The starting design was a 124-residue nanobody modelled against small ribosomal subunit protein uS7 from Thermotoga neapolitana, with most of its contacts made through CDR3. Everything said here about structures and binding comes from computational prediction, not from measurement.

Target sequence: MRRRRAERRQIPPDPVYGDVLVAKLINKVMWDGKKTIAQKIVYGAFDIIKEKMKKDPLEVFRQAVENVKPVLEVRPRRVGGATYQVPIEVQEPRRTSLAIRWIVEAARAKKGRPMKEKLAEEIMAAYNNTGTAIKKKEDTHRMAEANRAFAHYRW

Starting design: QVQLVESGGGLVQAGDSLRVSCAGSGFTFRLYAMGWFRQAPGKEREFVASISIIGRIYYADSVRGRFTISRDNAESMMYLQMNSLKPEDTAVYYCAAERFLLFGRVKEELVDYWGQGTQVTVSS

This is the structural model for those sequences.
């Protein structure tokens, strides 16, 4: 999007679950405008989650996103000719965007299976506070904690 | 302008329960790990319990199973529920805050802000 709309505007919810968070997942999975393929991947992943966990896959996905959301991250800041990694609070909507991005990226990095299976596996892992997306959140938090002495350098 | 204000201390009998509270103001409470320390007369201040910004909880061995720490970020409050109190729990209880701590327990030497303390006395 070349022009940013105000943060108050939400994308339409997905057609099956009626949920904005699911719509954001579909958009992140989508490439080349191929929304129908992205929908099949996400809904197929949800079907796998429902079968394996015997739980509402929307509830599992919502909890997985909450588990992956970071509280802190670092950003580089130049102060007096030096660059520091400065910890900052991560706020919405960026918290949600990062969590979804990390889940999709972790799923894509898996090998040798259809994307719906890789996505289901990563979401179920994140629900249980494990997996690659959770590892990314933990590494992000460790970086922020290690640099907490520089918190006064924020811009 | 940063303040940590403890309350709820008092005199109780051994075996009783007591809840102490800590109200924080003048800082972004949710971004601080919160802890309780205590100091008995003539003794070094010692760790009691802490809760990190992501909810990781630690207890001293002497209070585990009897004390429960909690926090309410919306109200900027931390609590210590003390059950099965013993005379050796008699001390001044201090609230402590440590910025950006996620994974460890609050450490006395790294505390950014201290409260003034509340007296807890447990008689036989």
């Amino acid at each position: 999007m070349r022009r940013r709309r105000a943060e108050r505007r939400q994308i339409p919810p997905d057609p099956v679950y009626g949920d904005v968070l699911v719509a954001k997942l579909i958009n992140k999975v989508m490439w080349d405008g191929k929304k129908t393929i992205a929908q099949k991947i996400v809904y197929g992943a949800f079907d796998i989650i429902k079968e394996k966990m015997k739980k509402d896959p929307l509830e599992v996905f919502r909890q997985a996103v909450e588990n992956v959301k970071p509280v802190l991250e670092v950003r580089p800041r130049r102060v007096g000719g030096a660059t520091y990694q400065v910890p900052i609070e991560v706020q919405e909507p960026r918290r949600t965007s990062l969590a979804i991005r990390w889940i999709v990226e972790a799923a894509r990095a898996k090998k040798g299976r259809p994307m719906k299976e890789k996505l289901a596996e990563e979401i179920m892992a994140a629900y249980n506070n494990t997996g690659t997306a959770i590892k990314k959140k933990e590494d992000t938090h460790r970086m922020a904690e290690a640099n907490r002495a520089f918190a006064h350098y924020r811009w | 302008q940063v303040q940590l204000v403890e309350s709820g201390g008092g005199l109780v009998q051994a075996g009783d329960s007591l809840r102490v509270s800590c109200a924080g103001s003048g800082f972004t409470f949710r971004l601080y790990a919160m802890g309780w320390f205590r100091q008995a007369p003539g003794k070094e201040r010692e760790f009691v319990a802490s809760i990190s910004i992501i909810g990781r909880i630690y207890y001293a061995d002497s209070v585990r199973g009897r004390f429960t720490i909690s926090r309410d970020n919306a109200e900027s409050m931390m609590y210590l529920q003390m059950n099965s109190l013993k005379p050796e729990d008699t001390a001044v209880y201090y609230c402590a805050a440590e910025r950006f701590l996620l994974f460890g327990r609050v450490k006395e030497e790294l505390v950014d802000y201290w409260g003034q303390g509340t007296q807890v006395t447990v008689s036989s």

Residues are numbered sequentially along each chain, not by an antibody scheme. In the binder's CDR3, F100 lay against target residues L72, P87, R148 and A151, while L102 rested on the target's L72, H141 and E145. Binder F103 covered H141, R142 and E145 on a target helix. Both L102 and F103 made backbone hydrogen bonds to E145, and binder E98 formed a salt bridge with R148, in a target loop.

The other CDRs met the target's strands. From CDR1, R30 formed a salt bridge with target E89 and L31 lay against that same glutamate. From CDR2, I53 touched target L72. Each trial made one mutation in the working design, meaning the best design up to that point.

Trial 1. F103Y rendered the binder more potent at binding the target, according to the prediction. The phenylalanine had covered target H141, R142 and E145. The tyrosine stayed against H141 and R142 and added a hydrogen bond to H141, although the E145 contacts were absent from this model. The benefit probably came from adding a polar group while keeping the aromatic ring on the helix. F103Y was carried forward.

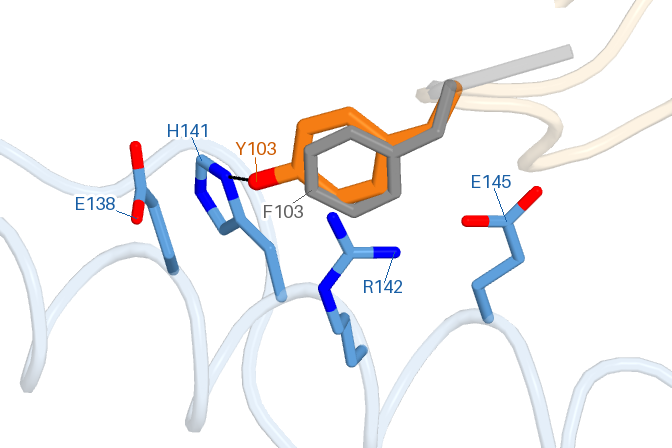
Close-up of F103Y, with the old side chain in gray, the new one in orange, and target residues E138, H141, R142 and E145 in blue. Each close-up shows one of several predicted models, with close polar atoms joined by dashes; the discussion ignores those that don't recur across predictions.

Trial 2. The Y103N variant, set against the working design, was predicted to be a far weaker binder. Asparagine lost the hydrogen bond to target H141 and the packing against H141 and R142, and only grazed E145. An amide can form hydrogen bonds too, but it apparently lacked the reach and broad face of the ring. Y103 stayed.

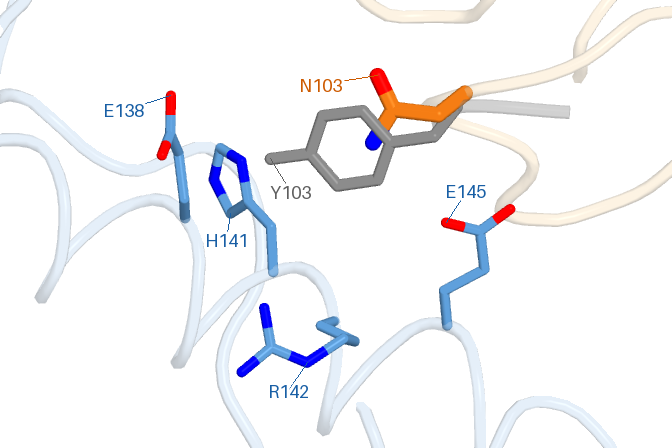
Close-up of Y103N with target residues E138, H141, R142 and E145.

Trial 3. Variant E98Q, assessed against the target, showed essentially no change in predicted affinity. Removing the charge reduced this CDR3 residue's salt bridge with target R148 to a glancing contact. Meanwhile R148 gained a salt bridge with binder D112 and a backbone hydrogen bond with binder R99, which may have made up the difference. The mutation was not kept.

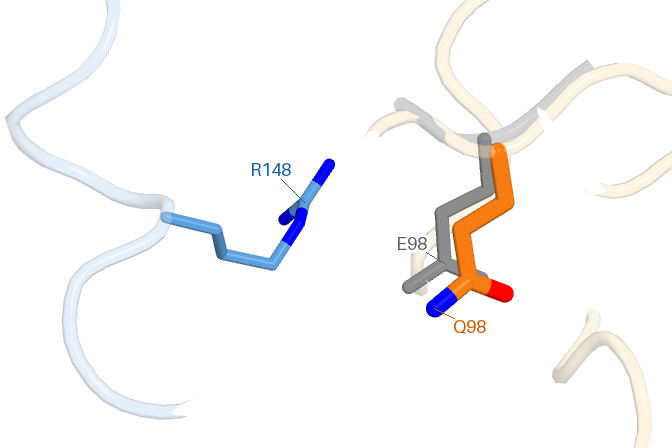
Close-up of E98Q with target residue R148.

Trial 4. The L31I variant was evaluated, and the computed verdict was detrimental. Isoleucine sat against target E89 as leucine had, but over in CDR3 the hydrogen bond from binder Y103 to target H141 disappeared. That loss may have mattered, though the contacts did not show how a small change of shape in CDR1 would cause it. L31 was retained.

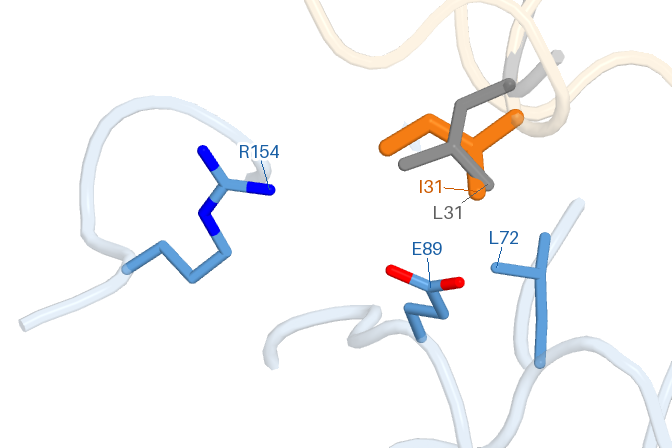
Close-up of L31I with target residues L72, E89 and R154.

Trial 5. With I53K on the binder, predicted affinity fell far below that of the working design. Isoleucine had packed against target L72, whereas lysine only brushed V71 and L72. Elsewhere, binder R30 and L31 lost their hold on target E89, binder R99 left target A151 for a salt bridge with E89, and binder F100 gained contact with target I88 and E89. A charge facing this hydrophobic spot seems to have shifted the whole interface. I53 was kept.

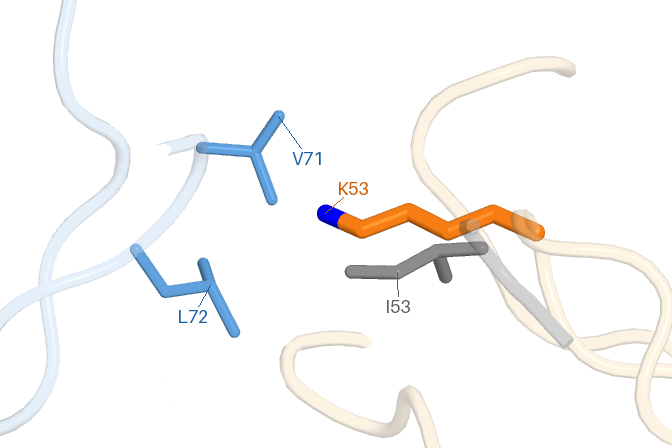
Close-up of I53K with target residues V71 and L72.

Trial 6. R99Y rendered the binder far less potent in the prediction. The arginine, in CDR3, had rested on target A151. With tyrosine there, the binder could not be placed reliably on the target, so there were no new contacts to interpret. A rigid ring may be hard to accommodate at this point in the loop. The mutation was discarded.

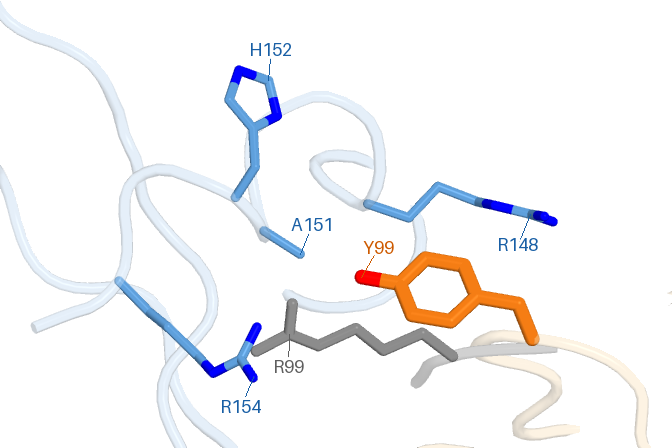
Close-up of R99Y with target residues R148, A151, H152 and R154.

Trial 7. The G104I variant, compared with the working design, was modelled as a stronger binder. Glycine had scarcely reached target E145. Isoleucine packed against it and made a backbone hydrogen bond to it, and binder L101 settled onto target R148. Replacing a flexible glycine plausibly steadied CDR3 while adding surface against the nonpolar stem of the glutamate. G104I joined F103Y in the working design.

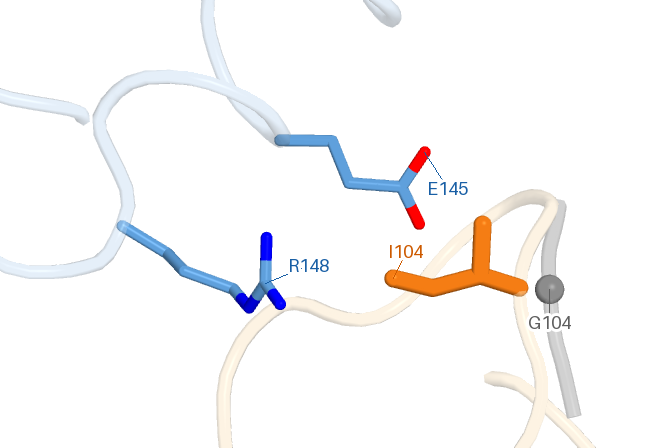
Close-up of G104I with target residues E145 and R148.

Trial 8. Variant R99L, assessed against the target, showed a gain in predicted affinity. Arginine had packed against target A151, while leucine only skimmed R148, A151 and R154, and binder F100 lost its contact with R148. These sparser contacts did not explain the gain. One possibility is that it helped to remove a positive charge close to two target arginines. R99L was carried forward.

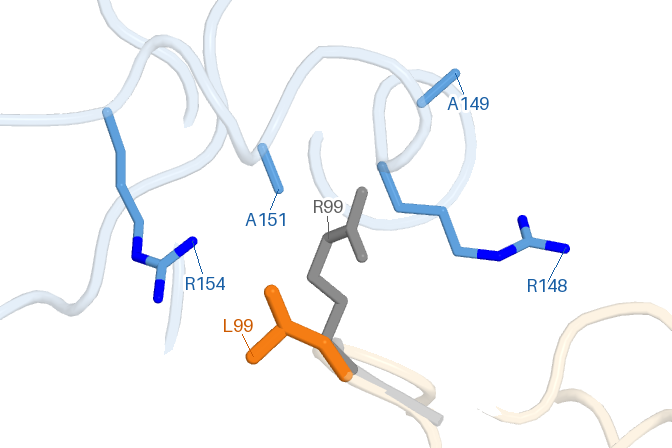
Close-up of R99L with target residues R148, A149, A151 and R154.

Trial 9. For the L99P variant, the predicted effect was detrimental. Of leucine's light contacts with target R148, A151 and R154, proline kept only the one with R148. Proline also restricts the backbone and lacks an amide hydrogen, so it may have disturbed the loop just ahead of binder F100. Being uncharged was evidently not enough here, and L99 stayed.

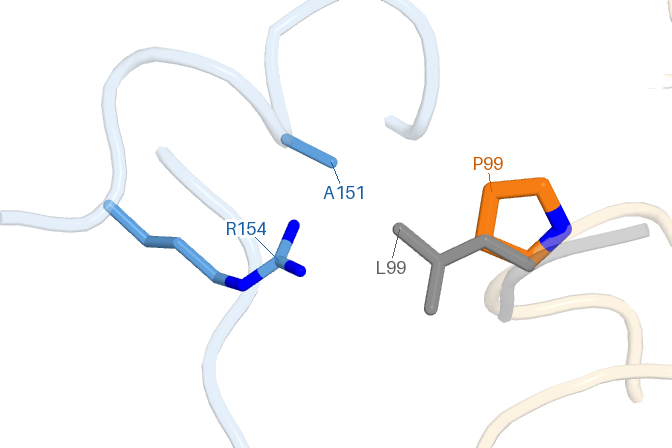
Close-up of L99P with target residues A151 and R154.

Trial 10. With I104L on the binder, computed affinity roughly matched that of the working design. Leucine reproduced both the packing against target E145 and the backbone hydrogen bond to it. This suggested that the position benefited from an aliphatic side chain in place of glycine, with little preference for where it branched. I104 remained.

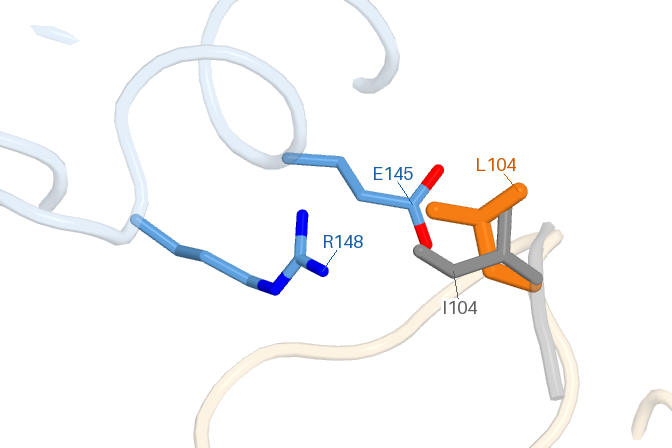
Close-up of I104L with target residues E145 and R148.

Trial 11. L31H left the binder neither more nor less potent, as far as the prediction could tell. Histidine preserved leucine's packing against target E89 and added a hydrogen bond to it. A bond between polar groups has to repay the cost of taking them out of water, which may be why this one brought no net advantage. The working design kept L31.

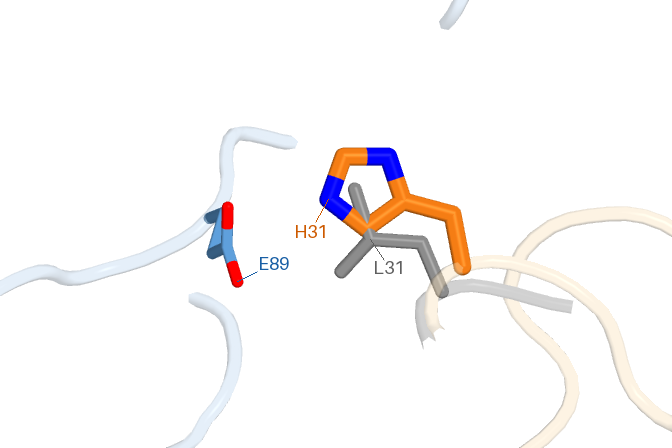
Close-up of L31H with target residue E89.

Trial 12. The L99Y variant, set against the working design, was predicted to be a much weaker binder. Where leucine had made only light contacts, tyrosine packed against target A151 and hydrogen-bonded to R154. Next door, binder F100 lost target R154 and regained R148. The ring may have pushed the loop into a poorer arrangement, though the contacts alone did not account for so large a drop. Tyrosine had now fared badly here in two backgrounds, and L99 was retained.

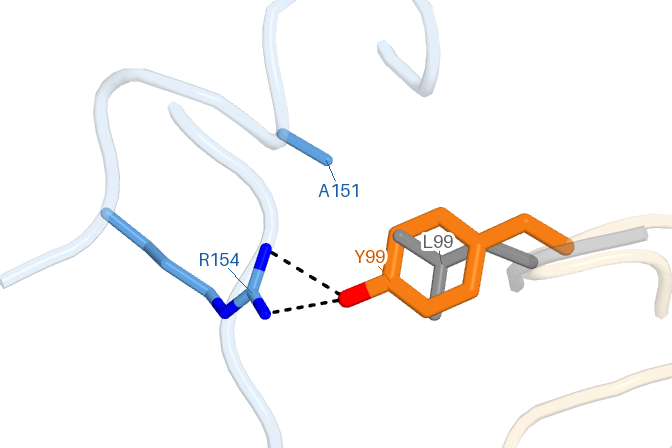
Close-up of L99Y with target residues A151 and R154.

Trial 13. Variant Y103I, assessed against the target, showed a large loss in predicted affinity. In the working design at this stage, Y103 lay across target H141, R142 and E145, with a hydrogen bond to H141 and a backbone hydrogen bond to E145. Isoleucine kept only the backbone bond. A branched hydrophobic group apparently could not stand in for a flat ring on this helix, and Y103 stayed.

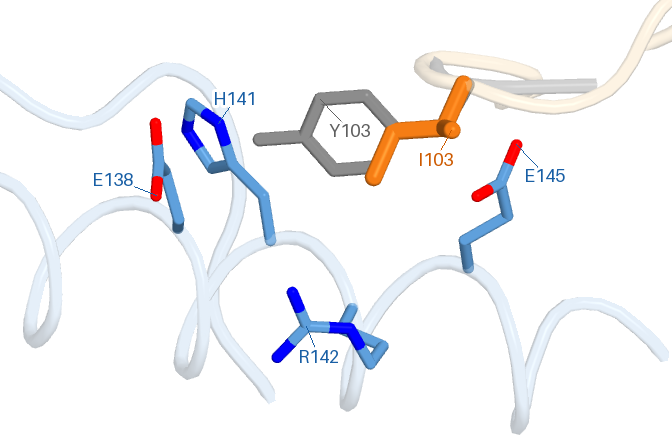
Close-up of Y103I with target residues E138, H141, R142 and E145.

Trial 14. With L101Y on the binder, modelled affinity decreased relative to the working design. Leucine at this CDR3 position had rested against target R148, and tyrosine did the same while adding a hydrogen bond to it. The contacts therefore did not explain the loss, although the larger ring may have fitted the loop less comfortably. The mutation was dropped.

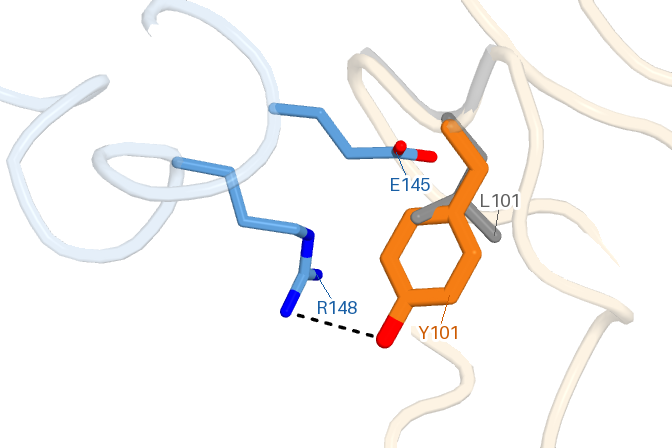
Close-up of L101Y with target residues E145 and R148.

Trial 15. Y103A was predicted to render the binder less potent. Alanine preserved the backbone hydrogen bond to target E145 but gave up the bond to H141 and all the packing along the helix, again pointing to the value of the ring. The penalty was milder than with isoleucine, perhaps because a small side chain is easier to house than an ill-fitting one. Y103 was kept.

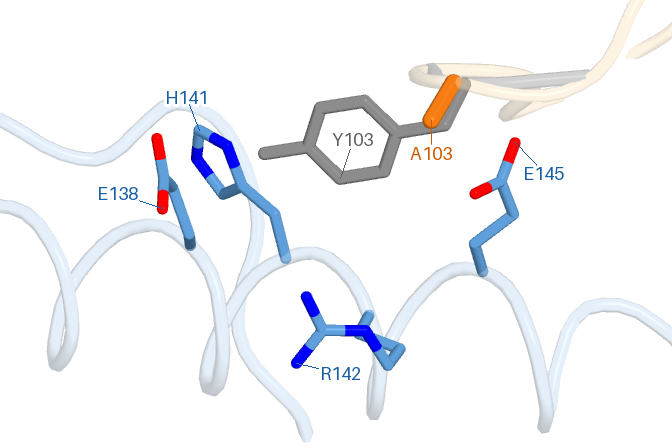
Close-up of Y103A with target residues E138, H141, R142 and E145.

Trial 16. The L31F variant, compared with the working design, was computed to be a weaker binder. Phenylalanine lay against target E89 just as leucine had, so the contacts gave no clear cause. Since histidine had been tolerated, a ring as such was unlikely to be the problem, but a larger, wholly nonpolar one may have suited the glutamate less well. L31 remained.

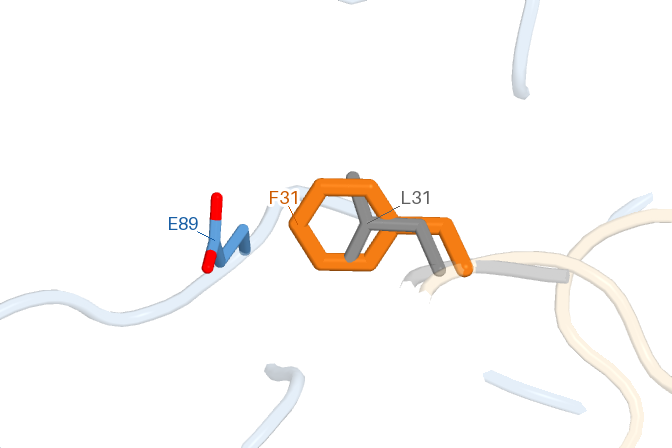
Close-up of L31F with target residue E89.

Trial 17. Variant Y103M, assessed against the target, showed a loss in predicted affinity. Methionine held the backbone hydrogen bond to target E145, but neither tyrosine's bond to H141 nor its packing against H141, R142 and E145. A long, flexible hydrophobic chain seemed to be no substitute for the aromatic surface. The working design was unchanged.

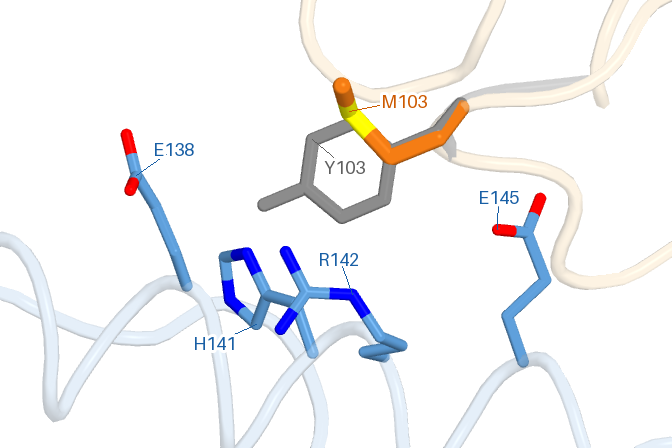
Close-up of Y103M with target residues E138, H141, R142 and E145.

Trial 18. The L110V variant was evaluated, and the computed effect was inconsequential. This CDR3 leucine had only grazed target R148, and the shorter valine made no consistent contact with the target. The position probably contributed too little to the interface for the trimming to matter. The mutation was not adopted.

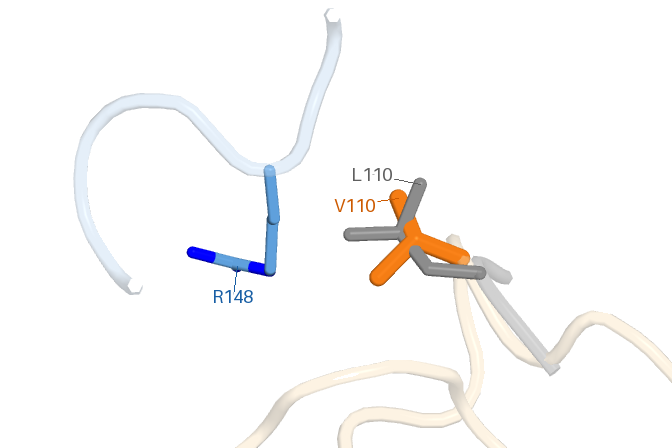
Close-up of L110V with target residue R148.

The best design overall carried R99L, F103Y and G104I. It was predicted to bind far better than the starting design, and its interface was modelled with confidence.

Final design: QVQLVESGGGLVQAGDSLRVSCAGSGFTFRLYAMGWFRQAPGKEREFVASISIIGRIYYADSVRGRFTISRDNAESMMYLQMNSLKPEDTAVYYCAAELFLLYIRVKEELVDYWGQGTQVTVSS

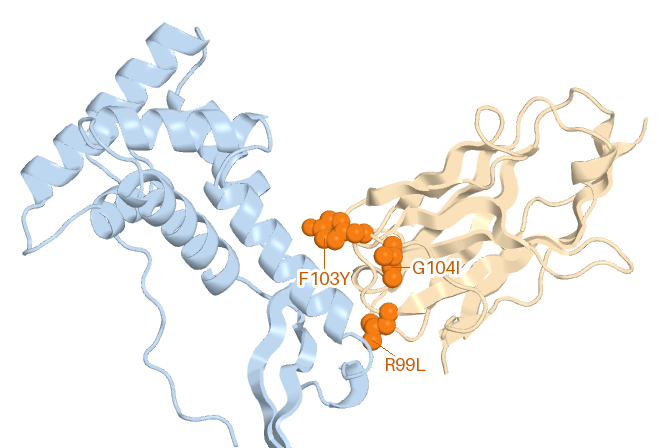
The whole final complex, with the target in pale blue, the binder in pale orange, and the side chains changed by R99L, F103Y and G104I as orange spheres.

Taken together, the predictions favored a binder whose CDR3 laid a run of hydrophobic and aromatic side chains over the target. Binder F100 covered target L72, P87, A151 and R154, binder L101 rested on R148, and binder L102 spanned L72, H141 and E145. Target E145 anchored the loop through backbone hydrogen bonds with binder residues 102, 103 and 104. Position 103 did best with tyrosine, which both packed along the helix and hydrogen-bonded to target H141. Position 104 was served about equally by isoleucine or leucine, and leucine was the best residue tried at 99. Outside CDR3, the models favored a hydrophobic I53 against target L72, and leucine or histidine at binder position 31, beside the salt bridge from R30 to target E89.

On the binder, the predictions disfavored every non-aromatic residue tried at 103, lysine at 53, tyrosine or proline at 99, tyrosine at 101, and isoleucine or phenylalanine at 31. Conservative changes at 98 and 110 made little difference. An extra hydrogen bond was a poor guide on its own, since those added at 31, 99 and 101 brought no predicted gain. The favored ones came with a side chain that also lay against the target helix bearing H141 and E145.